Two protein chains are needed to follow this walk-through. The target is the ANTAR domain-containing protein from Rhodococcus pyridinivorans, possibly one domain of it, and the binder is a small helical protein of 87 residues.

Target sequence: MTESHDPTPDAWALRDRDLIATAKGIVMLRENIDADRAVQRLLELSTQRRITVQELAAEIVASTYNETV
Starting binder sequence: SREAEEIRRAIDEILSMIGDAFRNGPTREKLDEVVEKIKAVADRLGLPKLRENTENVVKNAGDDLEALLAALQLIALRIRKAFRDMQ

Here is the predicted structure of the unmutated complex.
Amino acid sequence: MTESHDPTPDAWALRDRDLIATAKGIVMLRENIDADRAVQRLLELSTQRRITVQELAAEIVASTYNETV
Amino acid sequence: SREAEEIRRAIDEILSMIGDAFRNGPTREKLDEVVEKIKAVADRLGLPKLRENTENVVKNAGDDLEALLAALQLIALRIRKAFRDMQ
């Protein structure tokens, strides 16, 4: 039986991790904090805005690159 | 000027290296090279805060190479904007 992990679950997990890692780097630079503190900051912001950390990461990435282009 | 064109090419090279790292996955060696090139351009342009930001994100990222790559991209874009504003 062909495993379903190849086309869907693995791609989803990798995409989500890459997006969160990118937002983490942006927060590290903006606030001059280390990677662990940046994760805490993302979690705090997602809770305050009542959205998932994935949704927050997407907003941060999109808004940051729109500002610089 | 010839100097301005050299700086423009250096910035383009930095951004190309960053794009390659996003596509292929960053390595410490590649990101260290990007860091040195960013610092050199920041020095040539007289942008000490962006140079300092670069050193800070290297320290702050530790082993999180994807986070480091993202921070370096933002710094490179800010250098490009500063350079364009000087022209």

Every structure and every outcome described here is computed; nothing has been measured in an assay, so whether any of these designs binds is unknown.

The site on the target combines helical residues, among them A11, L14, R17, T22, K24, G25, M28 and L29, with loop residues such as P9, N32, I33 and D34. It offers greasy patches, small residues that leave room for close approach, and scattered charges. In the starting model, the binder meets it mainly with helices 3 and 4. N53 and V57 on helix 3 lie against L29, while N60 hydrogen-bonds to N32 and to the backbone of I33, touches D34, and pairs backbone to backbone with A35. On helix 4, A67, A70 and A71 sit close to K24, T22 and G25, and L74 and I75 cover L29. D64, in the loop between these helices, forms a salt bridge with K24.

Each step alters the running best, which changes only when a step improves on it.

## Step 1: F22I

The substitution F22I, on binder helix 1, gives a better predicted binder and becomes the running best. F22 has no lasting contact with the target, whereas I22 rests against A13. Elsewhere, binder E66 gains a salt bridge with R17. The smaller, still greasy side chain probably suits this spot better than the bulky aromatic ring.

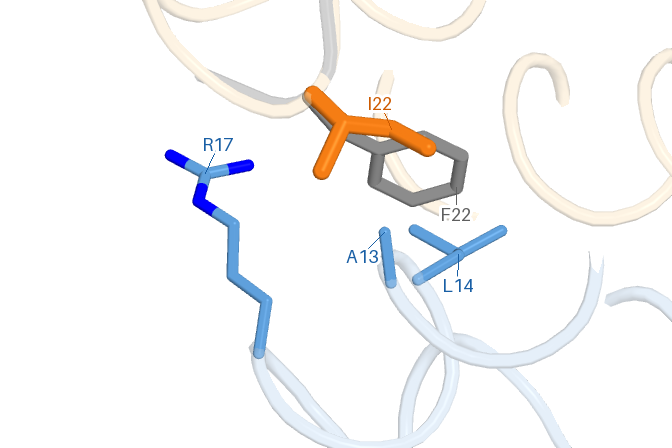
F22I with the old binder laid onto the new pose, near target residues A13, L14 and R17; the old side chain is gray, the new one orange and the target blue. Here and below, any dashes link polar atoms that lie close in one sampled model; the description keeps to bonds found in a majority of the models.

## Step 2: N60L

N60L, on helix 3, is predicted to impair binding severely, so the running best stands. N60 holds a hydrogen bond to N32, contacts with I33 and D34, and a backbone pairing with A35. With L60 the model finds no dependable placement for the binder, so no new contacts can be read. A likely reason is that leucine's side chain cannot hydrogen-bond to N32.

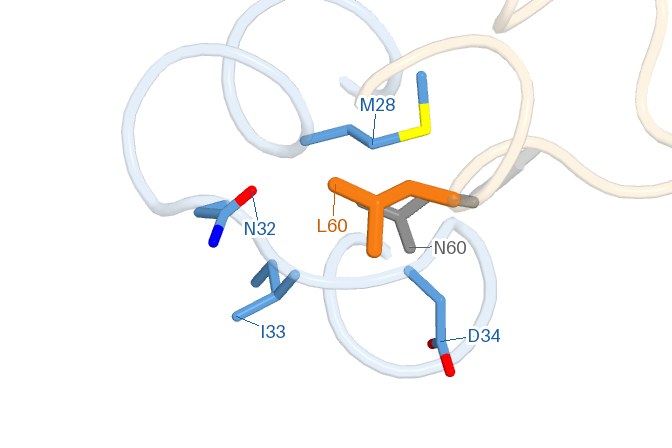
N60L beside target residues M28, N32, I33 and D34.

## Step 3: A71S

With A71S, on helix 4, the modelled interface deteriorates, and the change is not kept. A71 lies against G25. S71 stays there and even adds a side-chain hydrogen bond to the G25 backbone, while A67 gains contact with M28 and L77 loses T68. The contacts don't clearly explain the result: an added hydrogen bond is no guarantee of a better prediction.

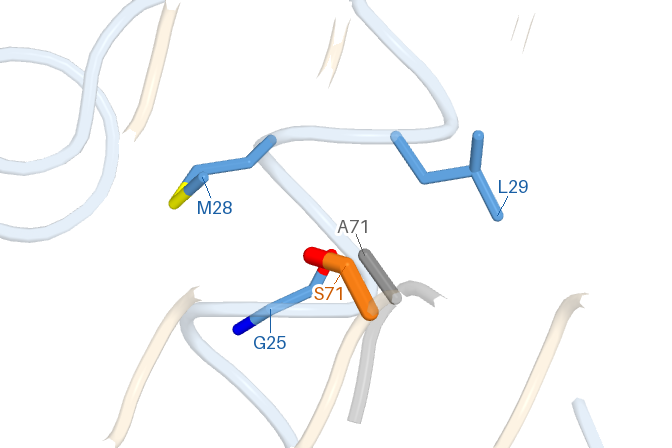
A71S beside target residues G25, M28 and L29.

## Step 4: A67L

A67L, one helical turn before A71, is predicted to destabilize the complex badly; the running best is unchanged. A67 is a small residue resting against K24. Once leucine replaces it, the binder's position can't be modelled with confidence. The extra bulk may be too much for a place where the helix runs close to the target.

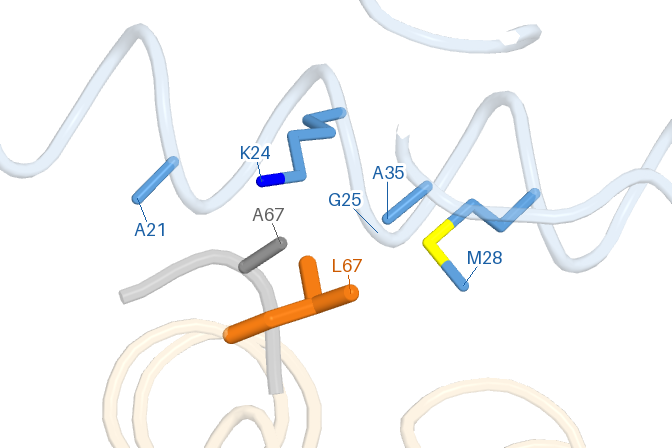
A67L beside target residues A21, K24, G25, M28 and A35.

## Step 5: N60G

N60G returns to helix 3 and makes a poorer predicted binder, so N60 remains. G60 keeps the backbone pairing with A35 but loses the N32 hydrogen bond and the contacts with I33 and D34. The binder shifts, and N56 and L77 lose their contacts with N32 and T68. Glycine has no side chain to do asparagine's work, which probably accounts for much of the loss.

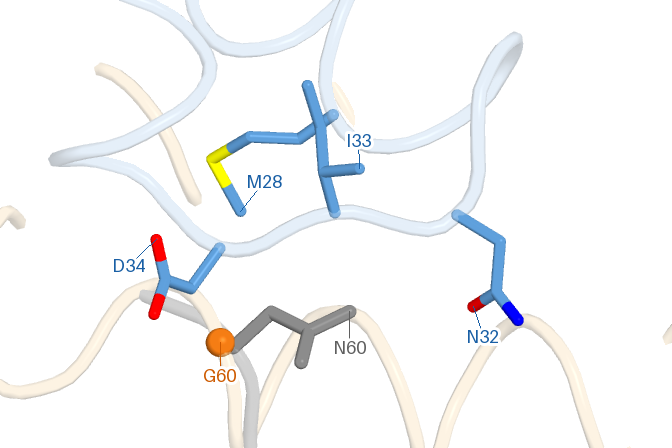
N60G beside target residues M28, N32, I33 and D34.

## Step 6: A67T

A67T is predicted to be very harmful and is dropped. T67 still touches K24 and also reaches M28, yet the salt bridge between binder E66 and target R17 disappears. Threonine is only modestly larger than alanine, so this fits the idea that position 67 has little room to spare, though the contacts alone don't prove it.

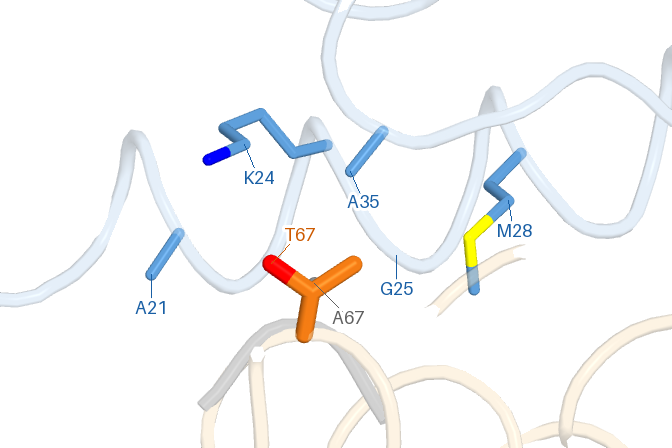
A67T beside target residues A21, K24, G25, M28 and A35.

## Step 7: A70M

A70M, also on helix 4, leads to a much poorer predicted binder, leaving the running best in place. A70 sits against T22. With methionine there, the prediction no longer commits to one arrangement of the two chains. The long side chain is probably too large for this close approach.

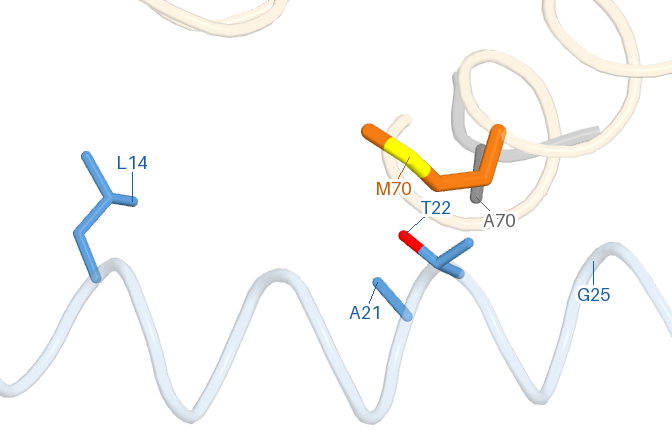
A70M beside target residues L14, A21, T22 and G25.

## Step 8: N60P

N60P is predicted to impair binding, and the running best keeps its asparagine. P60 retains only D34, losing N32, I33 and the backbone pairing with A35. The binder moves: L47 and L50 now reach V69 and D64 touches K24, but N53 and L74 both lose L29, and L74 also loses T68. Proline, like glycine and leucine, can't supply the side-chain hydrogen bond to N32, a plausible part of the cost.

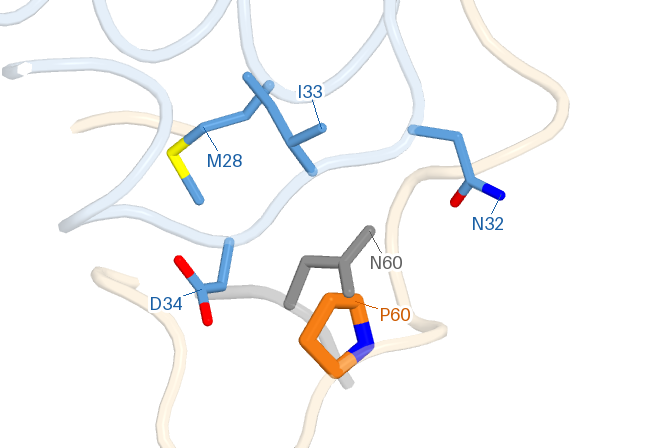
N60P beside target residues M28, N32, I33 and D34.

## Step 9: Q73V

Q73V, on helix 4, makes the modelled interface deteriorate and is not adopted. Q73 lies along L14 and hydrogen-bonds to Y65; V73 has no lasting contact with the target. Valine is shorter and its side chain can't hydrogen-bond, which probably explains the loss of both interactions.

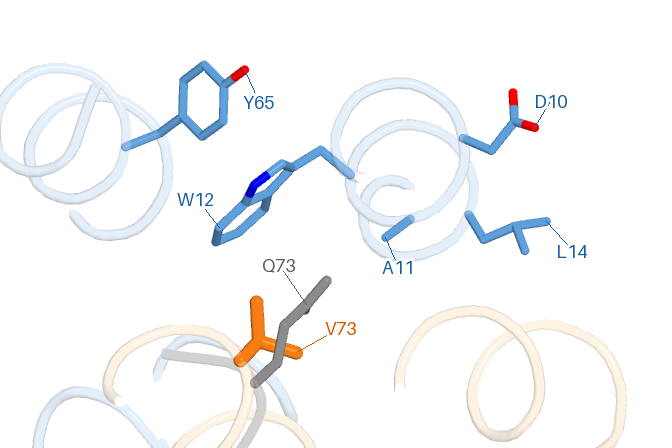
Q73V beside target residues D10, A11, W12, L14 and Y65.

## Step 10: N53R

N53R, on helix 3, is predicted to be harmful, so N53 stays. R53 still lies against L29, just as N53 does. The differences are elsewhere: N56 loses N32, and L74 loses T68. Why a long, positively charged side chain should cause this isn't evident from the contacts.

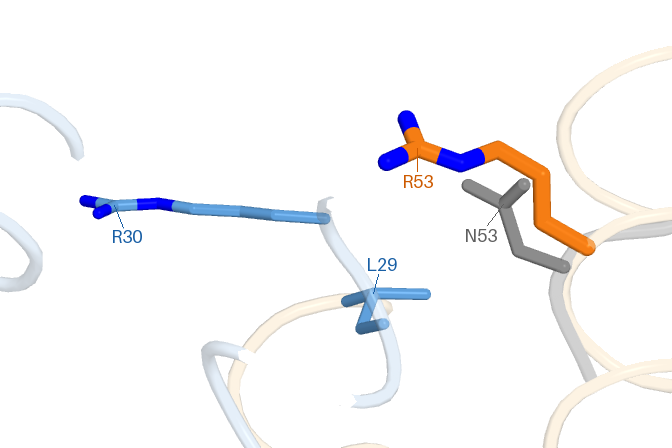
N53R beside target residues L29 and R30.

## Step 11: E66G

E66G, at the start of helix 4, is predicted to be harmless: the result is about the same, and the running best is retained. E66 forms a salt bridge with R17 but also sits near D18, which carries the same negative charge. G66 gives up both and merely grazes A21. The lost attraction and the relieved repulsion may roughly cancel. The result also suggests that losing this salt bridge is not enough to explain the failure of A67T.

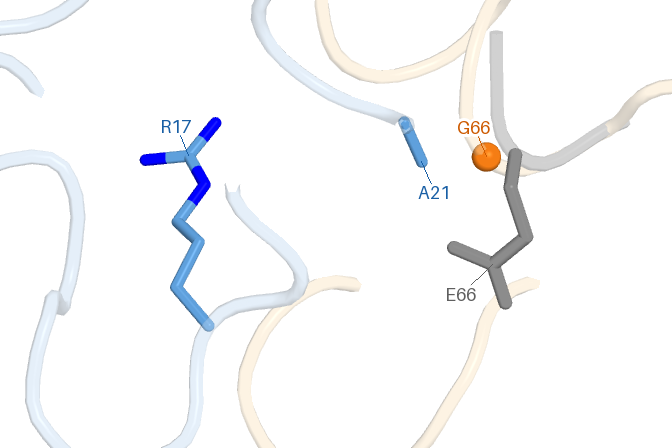
E66G beside target residues R17 and A21.

## Step 12: A70L, Q73V and R78K

Three helix 4 substitutions, A70L, Q73V and R78K, are made together, and the outcome is a far poorer predicted binder; none is kept. Before the change, A70 touches T22, Q73 holds L14 and Y65, and R78 sits near R30, a like charge that lysine would preserve. No trustworthy pose emerges afterward. Q73V is already unfavorable alone, but the shares of A70L and R78K can't be separated.

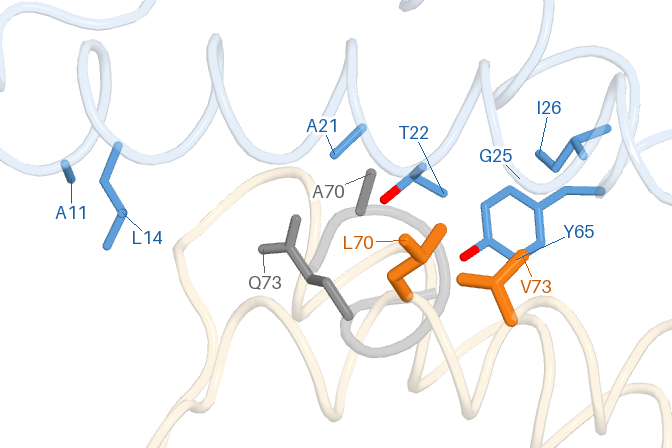
A70L and Q73V beside target residues A11, L14, A21, T22, G25, I26 and Y65.

## Step 13: Q73Y

Q73Y is predicted to stabilize the complex and becomes the new running best. Where Q73 touches L14 and hydrogen-bonds to Y65, Y73 lies against P9, A11, L14 and Y65, and its side chain hydrogen-bonds to the P9 backbone. L69 also gains contact with L14. Tyrosine's large aromatic ring and polar hydroxyl probably suit this mixed surface.

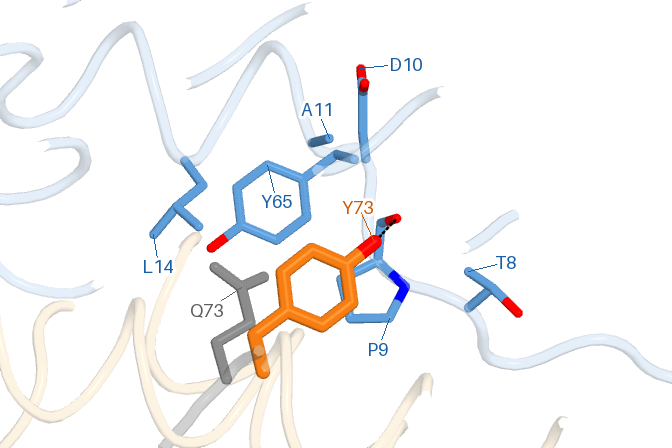
Q73Y beside target residues T8, P9, D10, A11, L14 and Y65.

## Step 14: P26Y, A71V and Y73H

P26Y, A71V and Y73H are combined, and the set is predicted to impair binding drastically, so Y73 and its neighbors are retained. P26, in the loop after helix 1, only brushes R17; A71 lies against G25; Y73 has the broad contacts just described. The altered binder has no reliably predicted position. Losing tyrosine's larger ring could contribute, as could added bulk at 71, but no single substitution can be blamed.

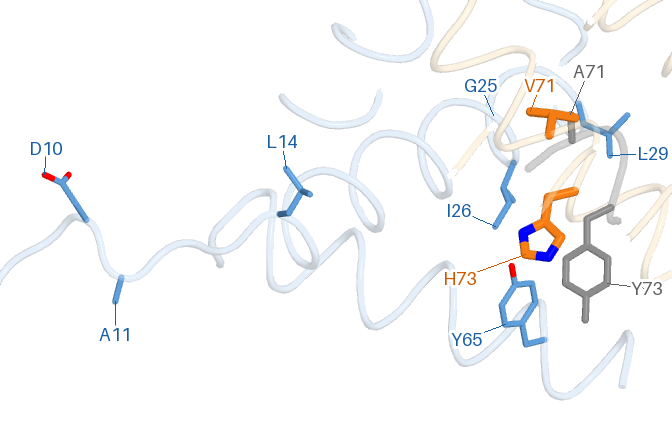
Y73H and A71V beside target residues D10, A11, L14, G25, I26, L29 and Y65.

## Step 15: N56R, E66D and A70F

N56R, E66D and A70F together are predicted to be severely harmful, and the running best carries on unchanged. N56 touches N32, E66 bridges to R17, and A70 contacts T22 while its backbone hydrogen-bonds to Y65. After the change, the model can't place the binder convincingly. Phenylalanine's bulk at 70 is a reasonable suspect, given the result with A70M, but the three effects remain entangled.

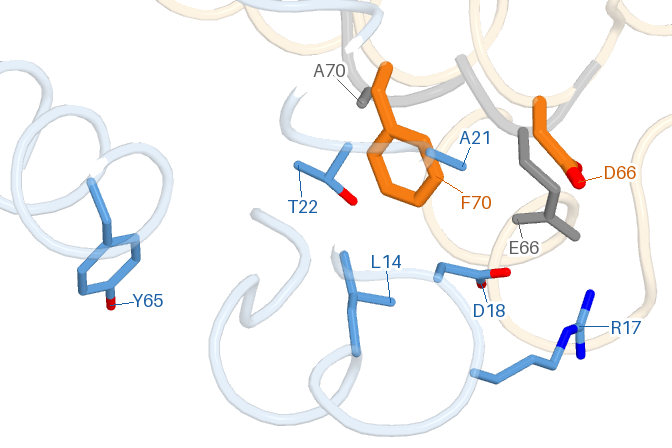
A70F and E66D beside target residues L14, R17, D18, A21, T22 and Y65.

## Step 16: A21L, N53D and L77M

The trio A21L, N53D and L77M improves the modelled interface, and all three enter the running best. On helix 1, L21 just skims R17, as A21 does. D53 keeps N53's contact with L29. At 77, on helix 4, leucine touches Y65 and T68, whereas methionine touches T8. That is the clearest local change, but the contacts don't show which substitution brings the gain.

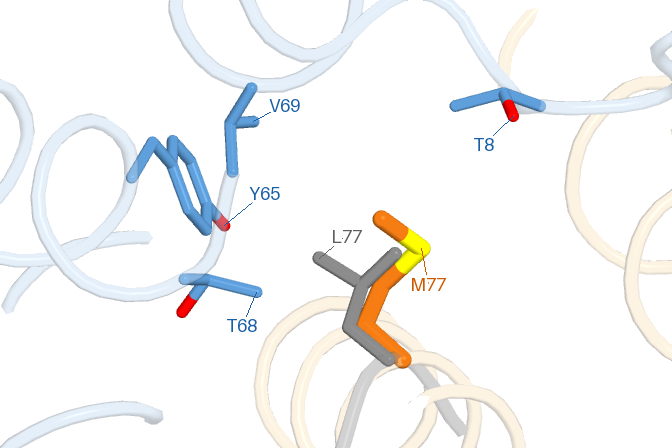
L77M beside target residues T8, Y65, T68 and V69.

## Step 17: R23Y, N60V and R80K

R23Y, N60V and R80K together yield a much poorer predicted binder and are not carried forward. Y23 grazes R17 as R23 does, and K80 keeps R80's salt bridge with D6 and hydrogen bond to T8. V60 retains I33, D34 and the A35 backbone pairing and adds M28, but loses the hydrogen bond to N32; N56 loses N32 too. New contacts from L15 to T8 and I22 to P9 don't rescue the prediction. The missing N32 hydrogen bond is again a likely contributor, though the effects aren't isolated.

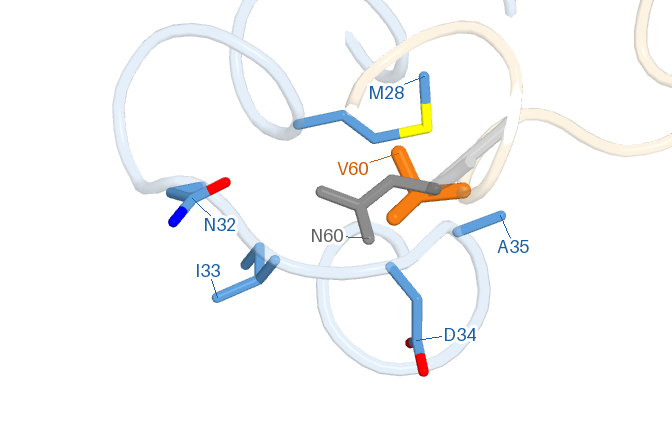
N60V beside target residues M28, N32, I33, D34 and A35.

## The best design

The overall best is the design from step 16, which carries F22I, Q73Y, A21L, N53D and L77M. It is predicted to be a far better binder than the starting design, with a confidently modelled interface.

Final binder sequence: SREAEEIRRAIDEILSMIGDLIRNGPTREKLDEVVEKIKAVADRLGLPKLREDTENVVKNAGDDLEALLAALYLIAMRIRKAFRDMQ

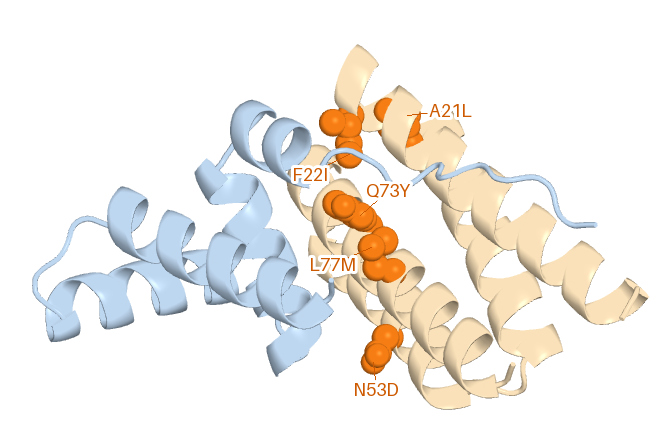
The whole final complex, with the target pale blue, the binder pale orange, and the side chains that differ from the start shown as orange spheres.

## What this target wants from a binder

The predictions favor asparagine at binder position 60, where it can hydrogen-bond to N32 while touching I33 and D34. Leucine, glycine and proline each do worse alone, and valine appears in a failed combination. Keeping the backbone pairing with A35 is not enough.

Along helix 4, the face near T22, K24, G25 and M28 favors alanine at 67, 70 and 71. Leucine or threonine at 67 and methionine at 70 are strongly disfavored; serine at 71 is also worse. Larger residues at 70 and 71 fail in combinations too, though those cases don't isolate the cause.

Position 73 favors a side chain that is both broad and polar: tyrosine reaches P9, A11, L14 and Y65, while valine loses the contacts glutamine had. Histidine is untested alone. At 22, compact, greasy isoleucine is preferred to phenylalanine. L74, I75 and V57 supply greasy cover for L29, but were never varied.

Charges call for more caution. D64 with K24 and R80 with D6 look complementary, yet neither pair is tested alone, and the E66 bridge to R17 seems dispensable. Arginine at 53 is best avoided; aspartate there, like leucine at 21 and methionine at 77, belongs to a successful set whose individual effects remain unknown.